Mutating a nanobody against a DUF1830 protein

The target is a DUF1830 domain-containing protein from Oscillatoriales.

Target sequence: MNFANLSNPPSDSLILCSYKNQTSQLQVLRIISTKTGYFERVVFPDQHLLFEAEDQAHLEVYYRLCCDSIEMKQIPCISLKVNEIL

Starting nanobody, numbered sequentially along the chain: EVQLVESGGGVVQPGGSLRLSCAASGFTISRYMMYWYRQAAGIERELIAAINARGTKVMVDSVKGRFTISRDNSENTMYLQMNSLRAEDTGLYYCARDDGMGVVYVSRSGGDLSWGQGTLVTVSS

This is the structural model for those sequences.
């Protein structure tokens, strides 16, 4: 009798992504994953994040947090996929 | 209780090799994104390598081609093979477990990671 492996399977829907804040403004990132929920990170100018996301997920990038207006940009996580080098 | 114990550090000449181990207990290492950080005297911990649950590996450019991250799921242990060591590789080496969010800063150590105690690597002639 073969038993299926009951440990968590490899996360084959997750990709490893990288994002660098190339602006001079502070940004807030929201990283949305169905496996881990969403997560928020503050990213200062030139900071670099490594994160996991589902391949159809989008990274939300928020700008100008010190004013009444907030700008938001969505980036497909697949476009941020890394395979080896940061 | 989550515990990470690093070992394998030591004194080595430039060009030498070391293999670091990170023995994990209290969790299954293949279910988490795992990291190696290093800390030279007087600076913050910096990410040098990561391996995710799928086995995807990333390395910072300064160690590419010299260091290899790996794990043995049956031993619940992660490794860092360090070849062609240089004086600038000297420092405390820490393994770390992701706290379930899958997000770390590359250029600065940070976040709520679970850390080991560190193992010292000294590269000197």
């Amino acid at each position: 009798m073969n038993f299926a492996n009951l440990s968590n399977p490899p996360s084959d829907s997750l990709i490893l992504c990288s994002y660098k804040n190339q602006t001079s403004q502070l940004q807030v990132l929201r990283i949305i994953s169905t496996k881990t929920g969403y997560f928020e990170r503050v990213v200062f100018p030139d900071q670099h994040l490594l994160f996991e996301a589902e391949d159809q997920a989008h990274l939300e990038v928020y700008y100008r947090l010190c004013c009444d207006s907030i700008e938001m940009k969505q980036i497909p996580c697949i476009s941020l996929k890394v395979n080896e080098i940061l | 209780e989550v515990q990470l114990v690093e070992s394998g550090g030591g004194v080595v000449q430039p060009g030498g090799s070391l293999r670091l181990s990170c023995a994990a207990s209290g969790f299954t290492i293949s279910r988490y994104m795992m990291y190696w950080y290093r800390q030279a005297a007087g600076i913050e911990r910096e990410l040098i390598a990561a391996i995710n649950a799928r086995g995807t590996k990333v390395m910072v450019d300064s160690v590419k081609g010299r260091f290899t991250i790996s794990r043995d799921n049956s031993e619940n242990t992660m490794y860092l093979q360090m070849n062609s060591l240089r004086a600038e590789d000297t420092g405390l080496y820490y393994c770390a477990r992701d706290d379930g969010m899958g997000v770390v800063y590359v250029s600065r150590s940070g976040g709520d990671l679970s850390w080991g105690q560190g193992t010292l690597v000294t590269v000197s002639s």

All structures here are computed, and every effect on binding is a prediction drawn from them, not a measurement.

1. Val104→Ile, in the nanobody's CDR3, leaves predicted affinity about where it was. Both residues hydrogen-bond through their backbone to the backbone of target Leu50 and rest against that leucine. Isoleucine keeps valine's branching at the beta carbon and adds just one carbon, which the site appears to accept without benefit. The starting sequence remains the working design.

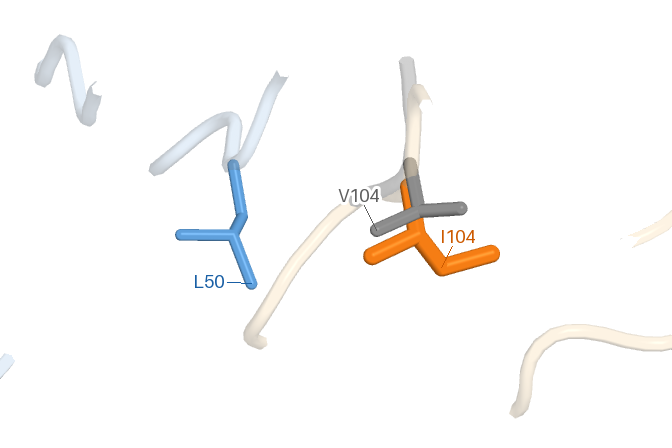
Val104→Ile beside target Leu50, with the old side chain in gray, the new one in orange and the target residue in blue. The close-ups each come from a single predicted structure, whose polar contacts are dashed; the text follows the consensus of the predictions, so the two can differ.

2. With Val104→Trp, the design ranks far lower. Valine supplies a backbone hydrogen bond and nonpolar contact with target Leu50, whereas the tryptophan variant cannot be placed reliably on the target. A plausible reading is that the large indole ring does not fit where the two backbones must come close. Val104 stays.

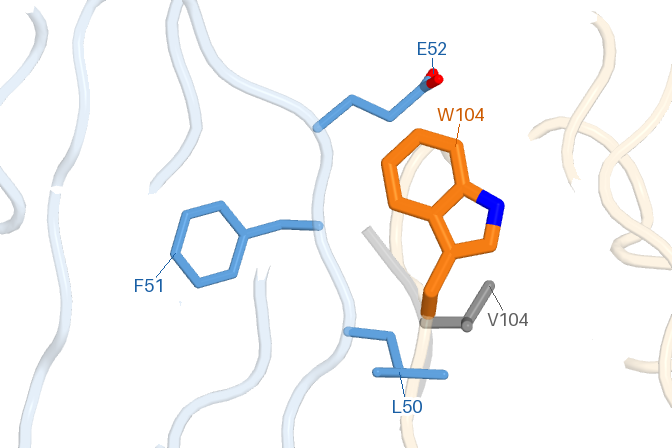
Val104→Trp with target Leu50, Phe51 and Glu52.

3. Gly100→Arg, also in CDR3, underperforms in silico. The glycine has no lasting contact with the target, and the arginine variant yields no trustworthy bound arrangement, so contacts cannot explain the drop. Glycine can adopt backbone angles that are difficult for other residues, and the loop may need that freedom or lack room for a long side chain. The mutation is dropped.

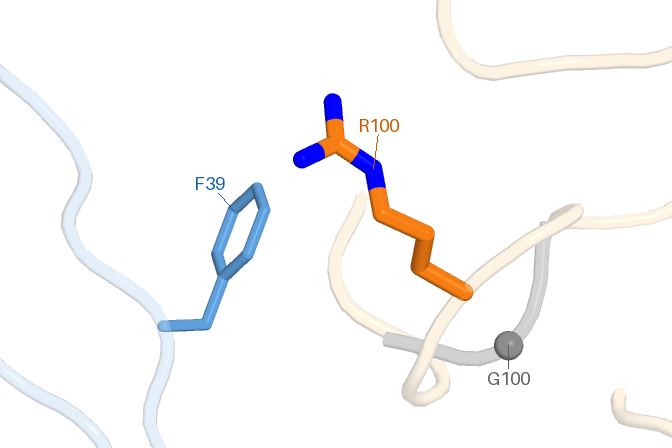
Gly100→Arg near target Phe39, with the variant laid onto the working design's pose.

4. Ser107→Asn makes the modelled interaction stronger. This CDR3 serine only grazes target Gln47, but asparagine hydrogen-bonds to the backbone of target Asp46 and His48. Its amide reaches farther than a serine hydroxyl and offers separate donor and acceptor groups, which probably suits this exposed stretch of main chain. Elsewhere, binder Met101 gains contact with target Thr36. Asn107 enters the working design.

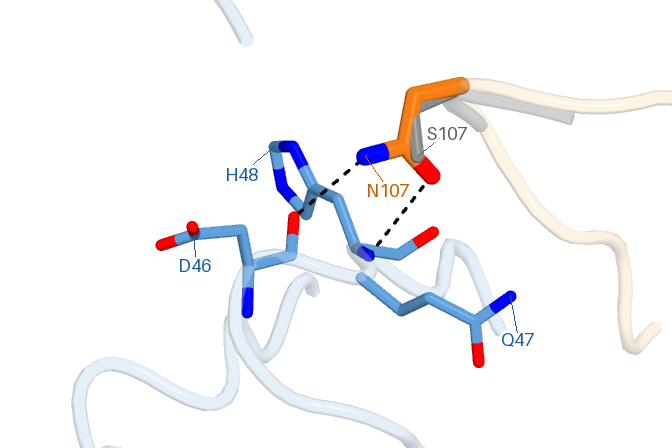
Ser107→Asn with target Asp46, Gln47 and His48.

5. On mutating Val104→Tyr, predicted affinity falls sharply. In place of valine's well-defined fit against target Leu50, there is no dependable model of the complex. Since tyrosine and tryptophan both do badly while isoleucine is tolerated, the position seems to need a compact aliphatic side chain, perhaps because beta branching also favors an extended backbone. The working design keeps valine.

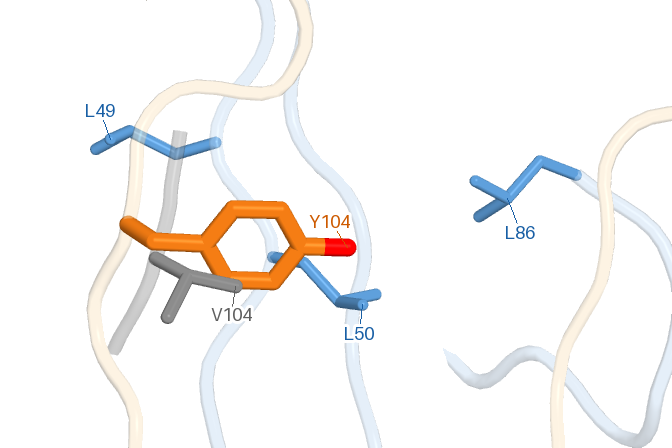
Val104→Tyr with target Leu49, Leu50 and Leu86.

6. Arg108→Gly, in CDR3, is superior by the score. The arginine makes only marginal contact with target Gln47, and glycine makes none that persists, so no new interaction accounts for the gain. Removing a long, charged side chain that does little at the interface may let the loop settle more comfortably next to binder Asn107. Gly108 is carried forward.

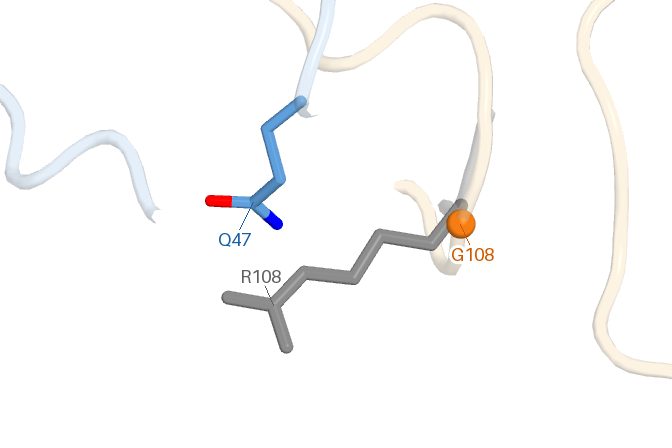
Arg108→Gly beside target Gln47.

7. The CDR3 mutation Met101→Thr ranks about level with the working design. Methionine lies against target Phe39, while the shorter, polar threonine hydrogen-bonds to target Arg41 instead. A nonpolar contact seems to have been traded for a polar one of similar worth, a reminder that a new hydrogen bond need not be a net gain. Met101 is retained.

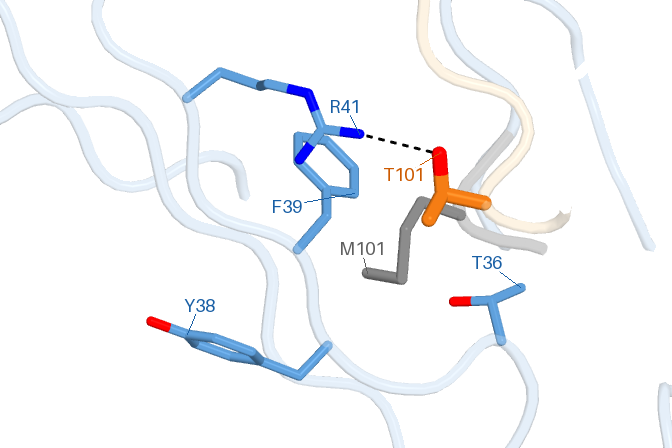
Met101→Thr with target Thr36, Tyr38, Phe39 and Arg41.

8. With Tyr105→Phe in CDR3, the modelled interaction gets much weaker. Tyrosine sits against target Gln47 and Leu49 and hydrogen-bonds to the backbone of target Val42. Phenylalanine keeps the ring contacts and also touches target Arg41, but it cannot make the hydrogen bond. Because the residues differ only by a hydroxyl, that bond is the likely source of tyrosine's advantage. Tyr105 stays.

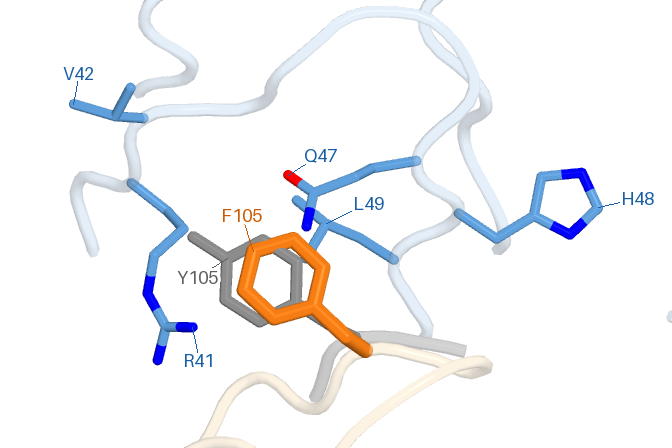
Tyr105→Phe with target Arg41, Val42, Gln47, His48 and Leu49.

9. Asn107→Ser, which restores the starting residue, lowers predicted affinity. The hydrogen bonds to the backbone of target Asp46 and His48 disappear, and serine holds no stable contact in their place. This agrees with trial 4 and suggests that the amide still matters now that its neighbor is glycine. The working design keeps Asn107.

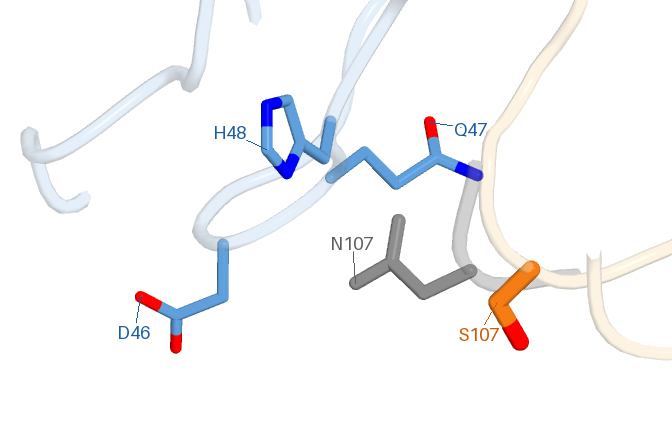
Asn107→Ser with target Asp46, Gln47 and His48.

10. Gly102→Lys, in CDR3, makes no appreciable difference in silico. The main-chain hydrogen bond with target Glu52 survives, and the lysine side chain now lies along that glutamate. Although their charges are opposite, no salt bridge appears in the model, and the added contact may only repay the cost of restraining a flexible side chain. Lysine is not adopted.

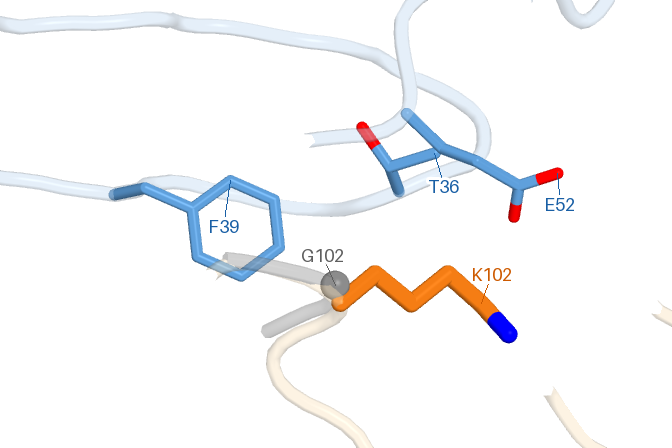
Gly102→Lys with target Thr36, Phe39 and Glu52.

11. Gly102→Arg outperforms the working design in silico. Arginine preserves glycine's backbone hydrogen bond with target Glu52 and adds a salt bridge to the same residue. It also hydrogen-bonds to target Asn8 and nestles against target Leu14, Thr36 and Glu52. Given the lysine result, positive charge alone seems insufficient; the broad, flat guanidinium group probably succeeds by reaching several partners at once. Arg102 joins the working design.

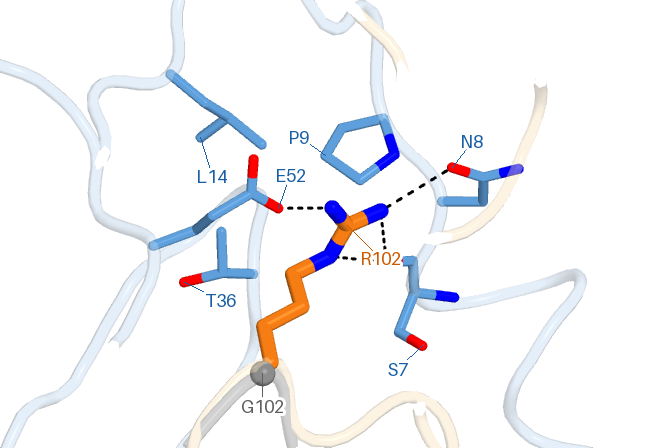
Gly102→Arg with target Ser7, Asn8, Pro9, Leu14, Thr36 and Glu52.

12. After Arg31→Ser in CDR1, predicted affinity is essentially unchanged. The arginine just brushes target Asn8, and serine has no consistent partner on the target. Losing both length and charge to so little effect suggests that this position lies at the fringe of the interface. Arg31 is left in place.

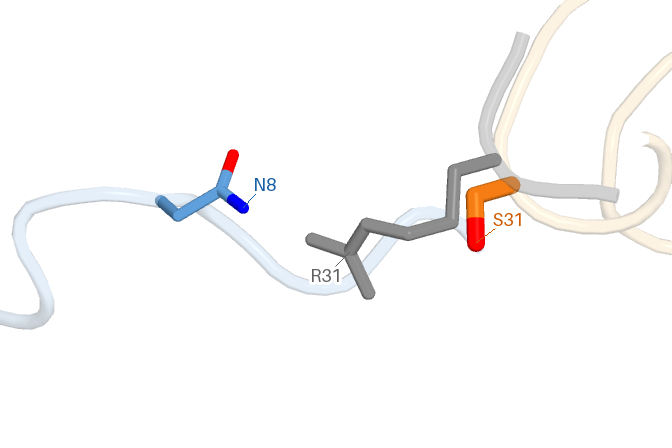
Arg31→Ser near target Asn8.

13. Gly100→Tyr is inferior by the score. Glycine has a faint contact with target Thr36, and tyrosine manages only an equally faint one with target Asn8. Binder Arg54 also loses its contact with target Ser11, though these small changes hardly explain the result. With both arginine and tyrosine ranking below glycine, bulk or lost flexibility here may disturb the shape of CDR3. Gly100 stays.

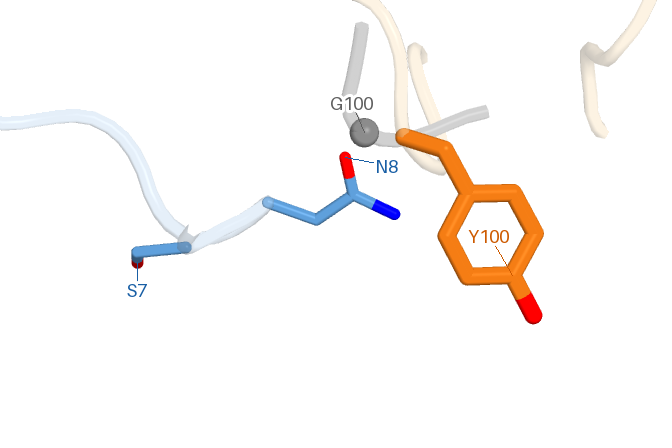
Gly100→Tyr with target Ser7 and Asn8.

14. The Tyr105→Arg variant ranks lower. Arginine still hydrogen-bonds to the backbone of target Val42 and lies against target Gln47 and Leu49, even adding a hydrogen bond to Gln47. However, tyrosine's contact with target Arg41 is gone, as is that between binder Arg54 and target Ser11. Keeping the Val42 bond may be why the loss is milder than with phenylalanine, while the missing ring and a positive charge near Arg41 could explain the remaining cost. Tyrosine is retained.

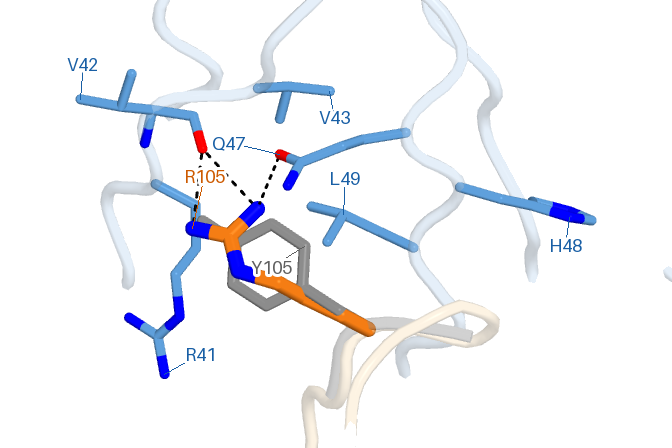
Tyr105→Arg with target Arg41, Val42, Val43, Gln47, His48 and Leu49.

15. Lys57→Thr, in CDR2, leaves the modelled interaction about as strong as before. Either residue only skims target Glu84, so the lysine's charge apparently contributes little. Binder Asp61 picks up contact with target Ile85 while binder Arg54 loses contact with target Ser11, shifts that either offset each other or matter little. The working design keeps Lys57.

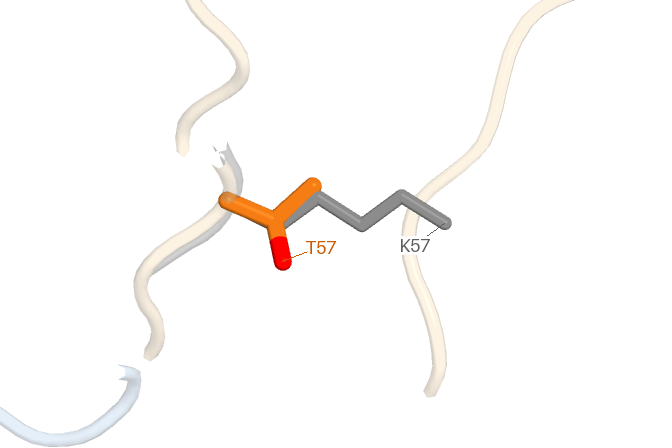
Lys57→Thr, with no target residue close enough to be drawn.

16. Arg54→Lys, also in CDR2, performs on a par with the working design in silico. Both residues hydrogen-bond to the backbone of target Leu14 and rest against target Asp12, but only arginine also contacts target Ser11. That extra contact looks dispensable, and either long, basic side chain appears able to supply the hydrogen bond. Arg54 remains.

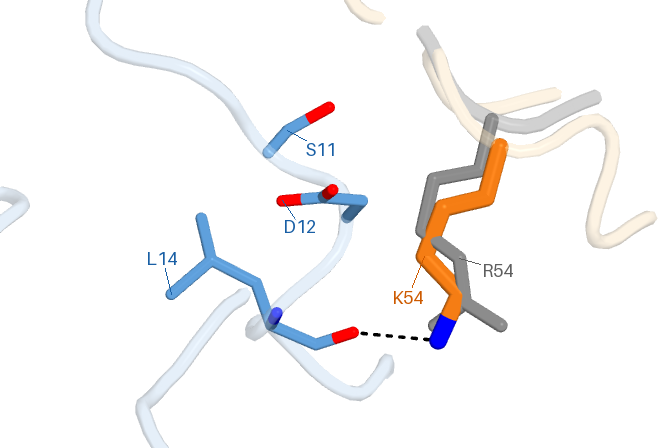
Arg54→Lys with target Ser11, Asp12 and Leu14.

The best design overall carries Gly102→Arg/Ser107→Asn/Arg108→Gly, all in CDR3. It ranks far higher than the starting nanobody, and its interface is predicted with confidence.

Final sequence: EVQLVESGGGVVQPGGSLRLSCAASGFTISRYMMYWYRQAAGIERELIAAINARGTKVMVDSVKGRFTISRDNSENTMYLQMNSLRAEDTGLYYCARDDGMRVVYVNGSGGDLSWGQGTLVTVSS

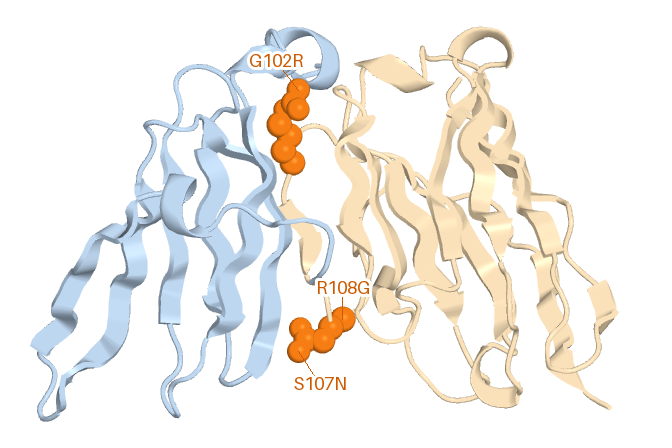
The whole final complex, with the target in pale blue, the nanobody in pale orange and the side chains that differ from the start as orange spheres.

Against this target, the predictions favor a CDR3 that runs alongside the strand from His48 to Glu52. Binder positions 102, 104 and 106 pair backbone to backbone with target Glu52, Leu50 and His48, respectively, while binder Val103 covers target Phe39, Arg41, Leu49 and Phe51. The preferred side chains are arginine at 102 for the salt bridge and surrounding contacts, valine or isoleucine at 104, tyrosine at 105 for both its ring and its hydroxyl, and asparagine at 107 to reach the target's backbone.

Outside CDR3, binder Met33, Thr56 and Val58 gather around target Leu16, and binder Asn52 hydrogen-bonds to target Glu52. Binder Met59 pairs with the backbone of target Glu84 and Leu86, and framework Lys64 rests on target Ile85. These binder positions are not varied in the trials, so their roles rest on the modelled structure alone. Binder position 54 accepts arginine or lysine, and positions 31, 57 and 101 tolerate the small polar residues tried.

The predictions favor glycine at binder positions 100 and 108 over the larger residues tested there. They argue most strongly against placing a bulky aromatic ring at 104 or removing the hydroxyl that links binder Tyr105 to the target's backbone.